# An antibody against a charged helical surface

How do you grip a surface made largely of charges? Our target, an ESAT-6-like protein from Bacillus, offers helices on which acidic and basic side chains sit close together, among amides and small nonpolar patches. A charge that attracts one residue may repel its neighbour, and any polar group we bury needs a partner to replace the water it loses.

Here is the target: MTEIKIRPEDLERISNNFNNAAAEAQSQVNRLEGDIKSLDGQWAGSTQAKFRGEFENSKQKMQQYIPILEGISRDLKRIAEKFRSTDNTY

And here is the starting antibody Fv: VH: QVQLQQWGAGLLKPSETLSLTCAVYGGSLGFYSVSWIRQPPGKGLEWIGEISLSGVSSYNPSLKSRVTISVDTSKNQFSLKLSSVTAADTAVYYCARFIHYLQKYFFDNWGQGTLVTVSS VL: DVVMTQSPLSLPVTPGEPASISCRSSQSLVDDNGYNRLDWYLQKPGQSPQLLIYLASNRFSGVPDRFSGSGSGTDFTLKISRVEAEDVGVYYCMQNVQLELTFGQGTKVEIK

The predicted pose of the binder on its target:
């Protein structure tokens, strides 16, 4: 095996950054959805219905992307634990 | 609807290798890992380890010298191997799907369980 | 690792009465994003475990509203407002703040 130069702590930091980005993105989607829902009873008609459909489609796309970040985060954490439990940690 | 089904040999002799397989059927969600969890008769649950769909595993430190978990993504099948078994490894073994979706992290489906008995 | 301690370990109940199960962790279950990573599972006799509560207080789909979870940090509680015969089994808390998942010892709920 080649000498391992990566610190488990650096992998854990990057993993946390991915998970934080996913959580922040989800929070923004939730906030914007709340803003759109606040229009209920103030705005109605075919234009509103079309707009809601377009927003719902965009939300679904984001909700497919966010879990990819979460998966990367979890895999980085798993890799960090492997290095911590091998020769490269002591 | 997601279903997990598991199979493998239920009776082993000491020093043999436990080998179980779990298949995930149904559902379109691709954001999960699979864990193996065991329960000795009359006892609680012990997490053995997991593997992601990318093939990255993580194991319980107390078992990791003897355990290997693998995935065949073409079949959605996950396997557990536990080497050098003793009577202490007698337990019901479960596979379970662990979701990681939009900050919701939990086991949403479990296999039916397989009793593995290690005899003398 | 994170040690999960449940109390009581055995809980005989009379149908229609409330029940309460405590779970304490050896360290905080709050993750970097503020989520309490504590789940509750029920294993009915002869069955695989099933999810009841996630993120300390959220009921999983199909779980009756007589089940509620509360708590934060290191102290968590599962309550059943009116126990029914179908609620018998062993209740487990589980943490997922770390990759190594750990369960409490289990609380056996049974009709007396």
């Amino acid at each position: 095996m080649t000498e391992i130069k990566i610190r488990p702590e650096d992998l854990e930091r990057i993993s946390n950054n991915f998970n934080n980005a996913a959580a922040e993105a989800q929070s923004q989607v939730n906030r914007l959805e709340g803003d759109i829902k606040s229009l209920d009873g103030q705005w109605a008609g075919s234009t509103q219905a079309k707009f809601r459909g377009e927003f719902e489609n965009s939300k679904q796309k984001m909700q497919q992307y966010i879990p990819i970040l979460e998966g990367i985060s979890r895999d980085l954490k798993r890799i960090a634990e492997k290095f911590r439990s091998t020769d490269n940690t002591y | 609807q997601v279903q997990l089904q598991q199979w493998g040999a239920g009776l082993l002799k000491p020093s043999e290798t436990l080998s179980l397989t779990c298949a995930v059927y149904g559902g379109s969600l691709g954001f999960y890992s699979v864990s193996w969890i065991r329960q000795p008769p009359g006892k609680g649950l012990e997490w053995i380890g997991e593997i992601s769909l990318s093939g990255v595993s993580s194991y319980n430190p107390s078992l990791k010298s003897r355990v290997t978990i693998s995935v065949d993504t073409s079949k959605n099948q996950f396997s557990l191997k536990l080497s050098s078994v003793t009577a202490a490894d007698t337990a019901v073994y479960y596979c379970a799907r662990f979701i990681h979706y939009l900050q919701k992290y939990f086991f949403d489906n479990w296999g039916q369980g397989t009793l593995v008995t290690v005899s003398s | 690792d994170v040690v999960m301690t449940q109390s009581p370990l055995s809980l005989p109940v009379t149908p229609g009465e409330p029940a309460s199960i405590s779970c304490r962790s050896s360290q905080s279950l709050v993750d970097d994003n503020g989520y309490n990573r504590l789940d509750w599972y029920l294993q009915k006799p002869g069955q695989s475990p099933q999810l009841l509560i996630y993120l300390a207080s959220n009921r999983f789909s199909g779980v009756p509203d007589r089940f509620s979870g509360s708590g934060s940090g290191t102290d968590f509680t599962l309550k059943i407002s009116r126990v029914e015969a179908e609620d018998v089994g062993v209740y487990y808390c589980m943490q997922n703040v770390q990759l190594e998942l750990t369960f409490g010892q289990g609380t056996k709920v049974e009709i007396k």

Every structure and outcome here is a model's prediction, and none is an experimental measurement. Binder residues carry VH or VL and are numbered sequentially along each chain; unlabelled residues are the target's. Each round tries substitutions on the best design so far, the incumbent.

## The charged face and its rim

Round 1 pairs VH S58D with VL L99E, and predicted binding is severely impaired. Originally, both residues lie against R78, and the leucine also against K77. Acids might seem natural partners, but the variant has no reliable docking pose, so contacts cannot tell us why it suffers.

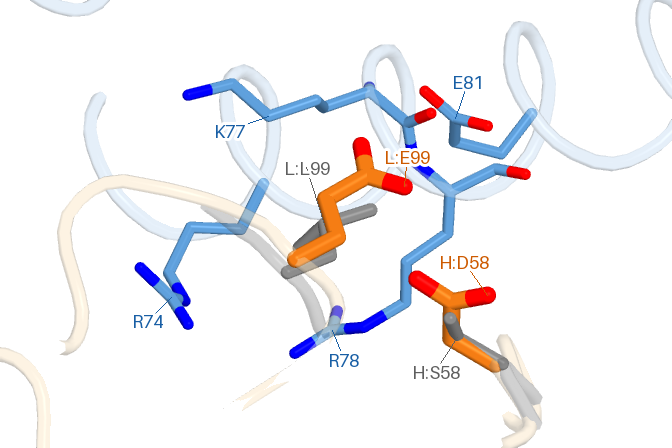
VL L99E and VH S58D laid onto the earlier pose near target R74, K77, R78 and E81, with old side chains gray, new ones orange and target residues blue. In every panel, a dashed line is a polar contact in that particular model; only those that persist from model to model count as bonds in the text.

Given VH H100I and VL N33K, the round 2 variant is expected to surpass the incumbent. In CDR-H3, histidine rests against R74, while isoleucine also reaches E70, plausibly covering the carbon stems of both. In CDR-L1, the longer lysine keeps the A23 contact and adds hydrogen bonds to N19 and N20. Both substitutions go forward, though this round cannot divide the credit.

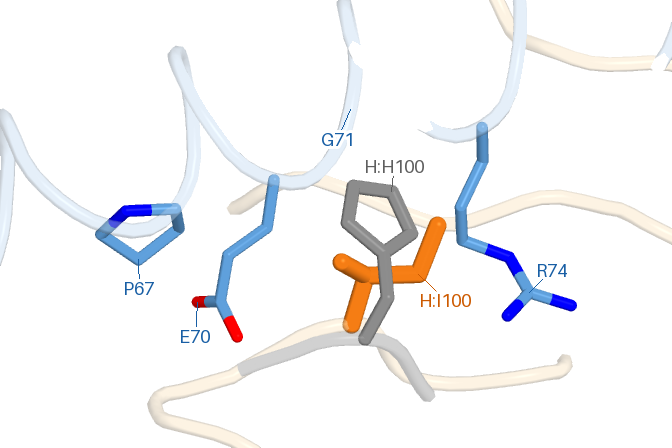
VH H100I beside target P67, E70, G71 and R74.

If we make VH S52T in round 3, the binder is predicted to bind worse. This CDR-H2 serine hydrogen-bonds to D75, whereas threonine only grazes D75 and R78. The extra methyl may hold the hydroxyl out of position. Further off, VH Q103 loses its bond to N19.

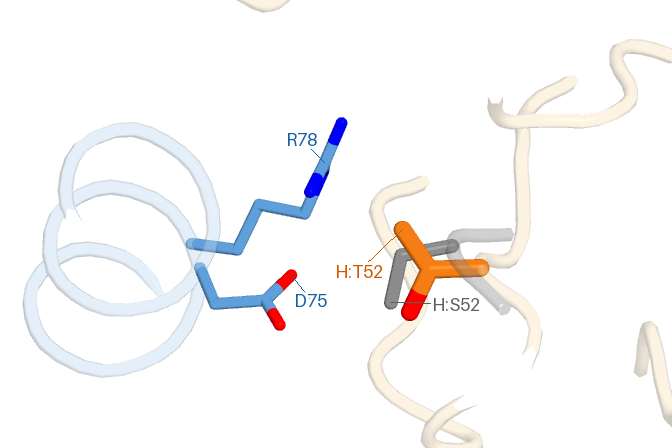
VH S52T with target D75 and R78.

Round 4, VH S52W with VL K33N, is classed as strongly affinity-lowering in the model. The antibody docks differently: tryptophan lies against I79, K82 and F83 instead of bonding to D75, and position 33 leaves N19, N20 and A23 for R74. Perhaps the large ring cannot fit the serine's place, but two things have changed at once.

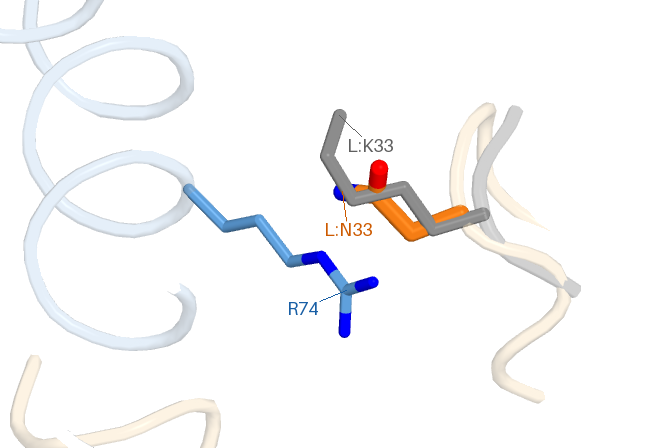
VL K33N near target R74, with the old binder laid onto the new pose.

## CDR-H3 and the loops around it

Under VH Y105H, in round 5, modelled binding is badly impaired. Tyrosine lies against E70 and hydrogen-bonds to both E70 and N19; the shorter histidine merely brushes E70 and R74. VH L102 also loses P67, and VL K33 its bond to N19, suggesting that the tyrosine steadies its neighbours.

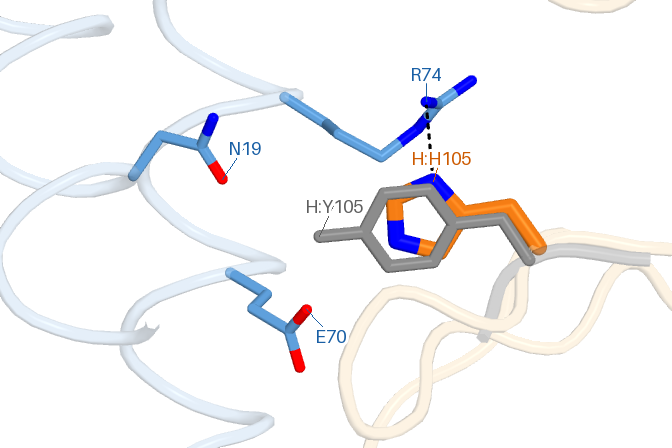
VH Y105H among target N19, E70 and R74.

With VH V56I and VL L99H, round 6 is expected to fall far short of the incumbent. Isoleucine keeps valine's contacts with D75 and R78, while histidine gives up K77 and bonds to E81. Elsewhere, VH E50 gains a salt bridge to R74, but VH S57 loses its bond to K82 and VH L102 loses Q63. New polar contacts need not add up to a better interface.

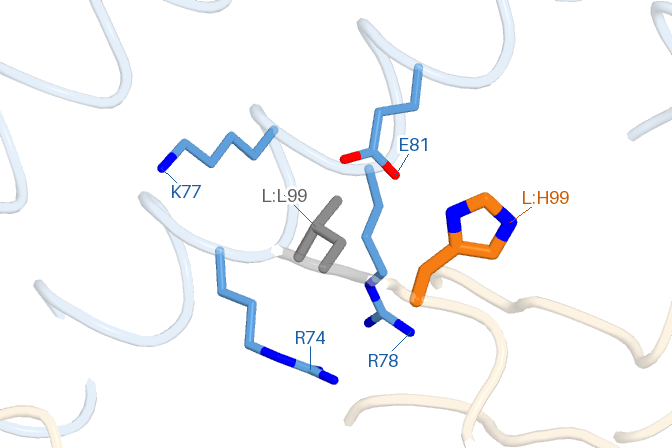
VL L99H near target R74, K77, R78 and E81.

Make VH L102W and VH Q103L, as round 7 does, and we predict weaker binding. Both backbone hydrogen bonds to E70 survive. However, tryptophan trades I66 and P67 for V29, and the new leucine, lying against A23, cannot replace glutamine's side-chain bonds to N19 and E70. Either loss could matter.

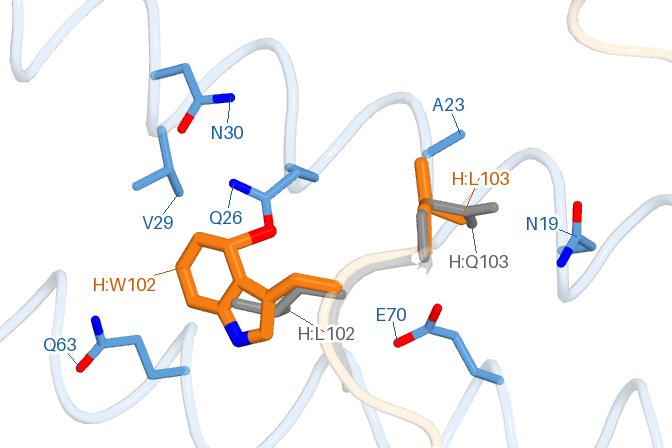
VH L102W and VH Q103L with target N19, A23, Q26, V29, Q63 and E70.

Round 8 combines VH S33Y and VH S52H, and is predicted to be strongly affinity-lowering. Again the antibody docks differently. Position 33 goes from grazing R78 to lying against K82, and position 52 exchanges its D75 bond for a faint touch on F83. Two rings in place of serines may crowd the original fit.

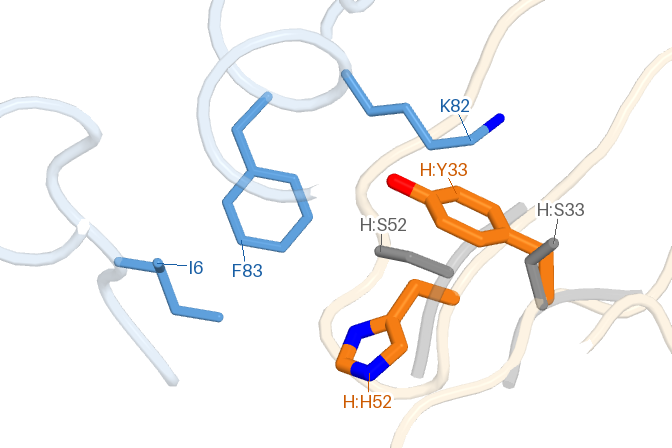
VH S33Y and VH S52H near target I6, K82 and F83, with the old binder laid onto the new pose.

Round 9 restores histidine through VH I100H, and computed binding is impaired. Histidine meets G71 as well as isoleucine's partners, E70 and R74, but VH L102 slips off Q63 and P67. Because VL K33 stays, this isolates a benefit of isoleucine, which may seat the loop better.

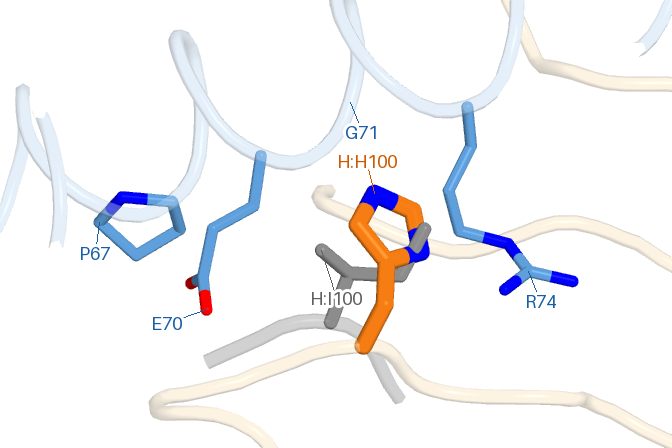
VH I100H beside target P67, E70, G71 and R74.

## Around R74 and D75

Given VH S54E, round 10 is expected to roughly equal the incumbent. Serine's hydrogen bond to D75 disappears, and glutamate makes only glancing contact. That bond seems dispensable, and the flexible acid may turn away from the like charge. We keep serine.

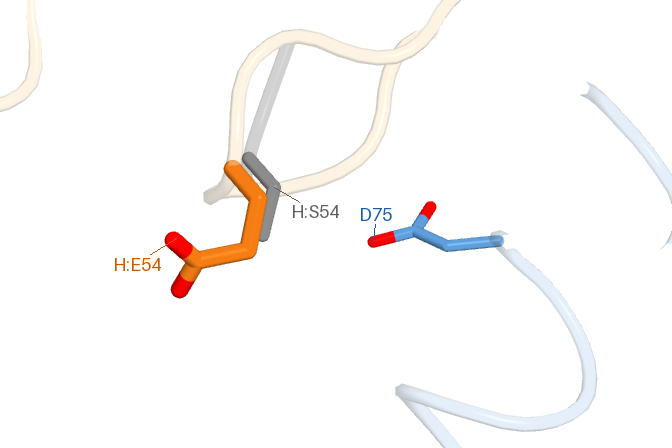
VH S54E next to target D75.

If VH F31W and VH Y105I are made together in round 11, the model has the antibody binding far worse. In CDR-H1, phenylalanine lies against P67 and G71; tryptophan shifts to G71 and R74, bonding to the G71 backbone. Isoleucine makes no lasting contact, forfeiting tyrosine's bonds to N19 and E70, and VH L102 loses I66 and P67. This resembles round 5, though tryptophan may share the blame.

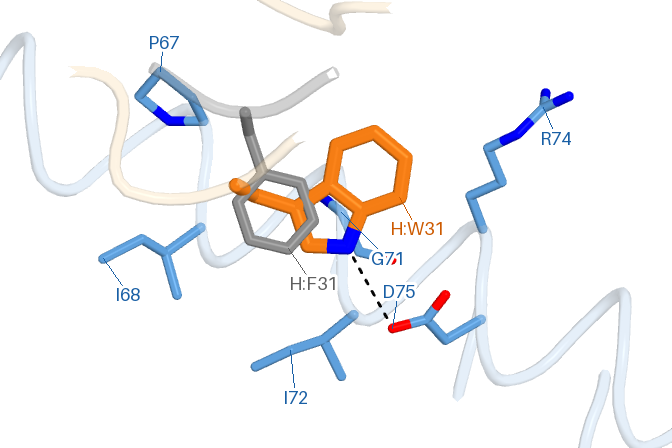
VH F31W near target P67, G71, R74 and D75.

Round 12, VH S54H, comes out as affinity-preserving in the prediction. Histidine hydrogen-bonds to D75 just as serine does, so this position seems to have room to spare. With no clear gain, serine stays.

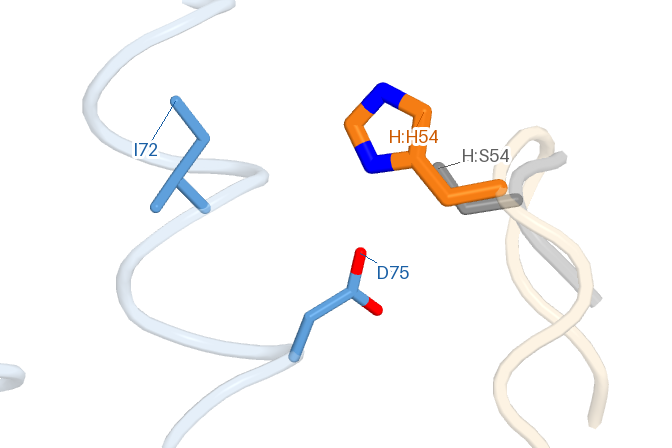
VH S54H with target I72 and D75.

Under VH F98Y, in round 13, predicted binding is impaired. Either ring only skims R74 from CDR-H3, so the target contacts do not explain the cost of the added hydroxyl.

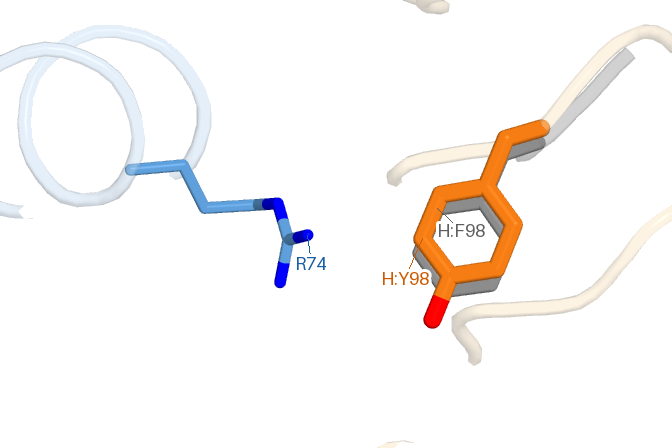
VH F98Y near target R74.

## Along the helix from P67 to K82

Given VH F31Q, round 14 is expected to outdo the incumbent. Glutamine keeps phenylalanine's contact with P67 and exchanges G71 for I68, with no new hydrogen bond apparent. A slimmer, flexible side chain may follow this patch better while leaving its amide in water. This becomes the incumbent.

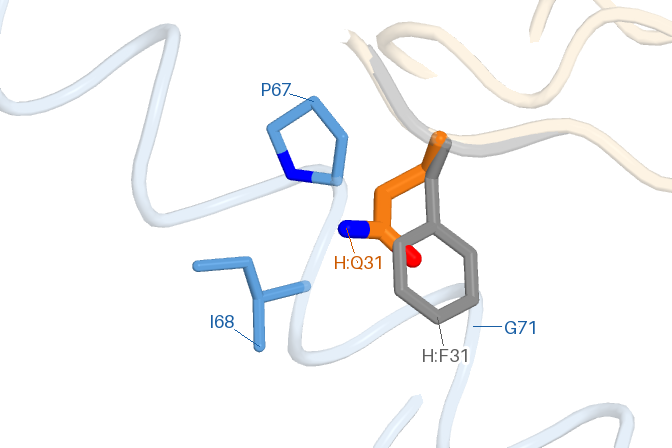
VH F31Q against target P67, I68 and G71.

With VH S57Q in round 15, the antibody should bind about equally well, by prediction. Serine bonds to K82 through both backbone and side chain; glutamine loses the backbone bond but still engages the lysine. That appears sufficient, but offers no reason to replace serine.

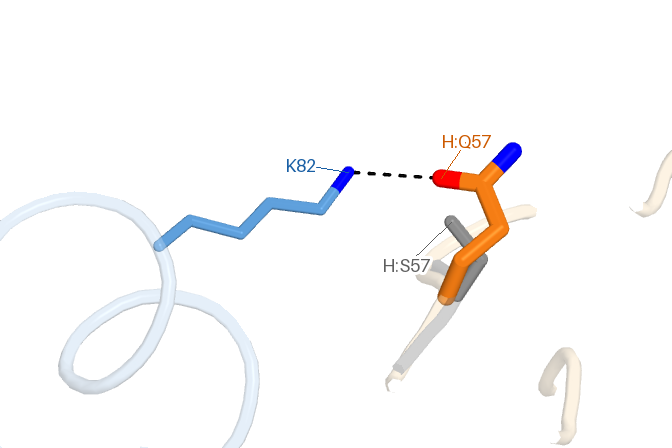
VH S57Q beside target K82.

Round 16, VL L99D, is predicted to be affinity-lowering. Leucine in CDR-L3 lies against K77 and R78. Aspartate forms a salt bridge with R78, but loses K77 and sits close to the like charge of E81. Repulsion and lost nonpolar contact probably outweigh the bridge, which may also bear on round 1.

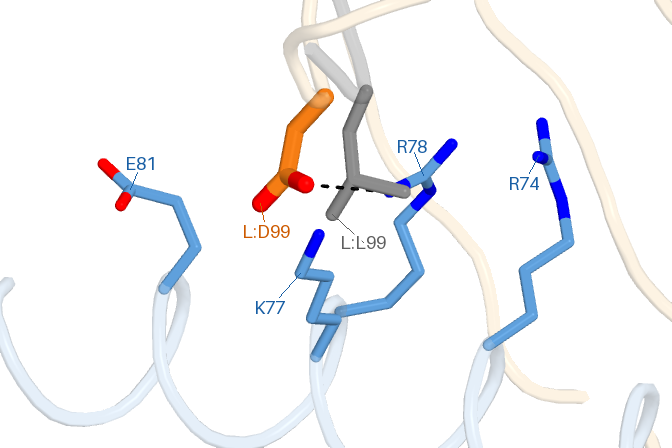
VL L99D among target R74, K77, R78 and E81.

Under VH Y105G, in round 17, modelled binding is severely impaired. Removing the side chain removes the bonds to N19 and E70, and glycine holds no stable contact. As with histidine, VH L102 loses P67 and VL K33 loses its N19 bond, again suggesting that tyrosine supports the surrounding interface.

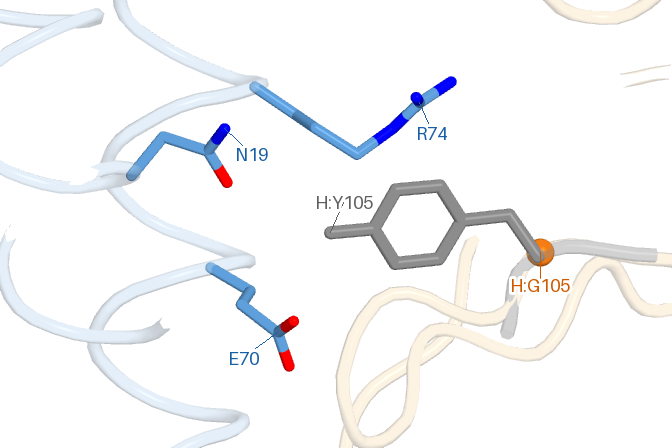
VH Y105G near target N19, E70 and R74.

## The whole interface

The best design is the round 14 variant, carrying VH F31Q, VH H100I and VL N33K. Its interface is confidently modelled, and it is predicted to bind far better than the start.

Its sequence is: VH: QVQLQQWGAGLLKPSETLSLTCAVYGGSLGQYSVSWIRQPPGKGLEWIGEISLSGVSSYNPSLKSRVTISVDTSKNQFSLKLSSVTAADTAVYYCARFIIYLQKYFFDNWGQGTLVTVSS VL: DVVMTQSPLSLPVTPGEPASISCRSSQSLVDDKGYNRLDWYLQKPGQSPQLLIYLASNRFSGVPDRFSGSGSGTDFTLKISRVEAEDVGVYYCMQNVQLELTFGQGTKVEIK

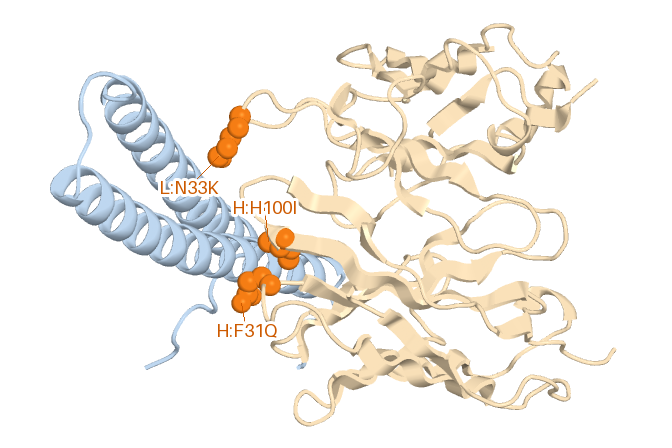
The final complex, with the target pale blue, the binder pale orange and side chains that differ from the start as orange spheres.

So what does this target want? The predictions favor a CDR-H3 built around E70. VH Y105 supplies a ring and a hydroxyl that reach E70 and N19, and every variant lacking it fares far worse. Beside it, they favor nonpolar VH I100 across E70 and R74, and keeping the pair of VH L102, against I66 and P67, and VH Q103, bonding to N19 and E70.

Around that core, they favor a small hydroxyl at VH 52 for D75, flexible glutamine at VH 31 over P67 and I68, and leucine at VL 99 against K77 and R78. VL K33 reaches N19 and N20, although its contribution is never tested alone. VH 54 and VH 57 tolerate the polar alternatives tried.

The predictions argue against extra bulk at VH 52, a hydroxyl on VH F98, and an acid at VL 99, where reaching for R78 also means approaching E81.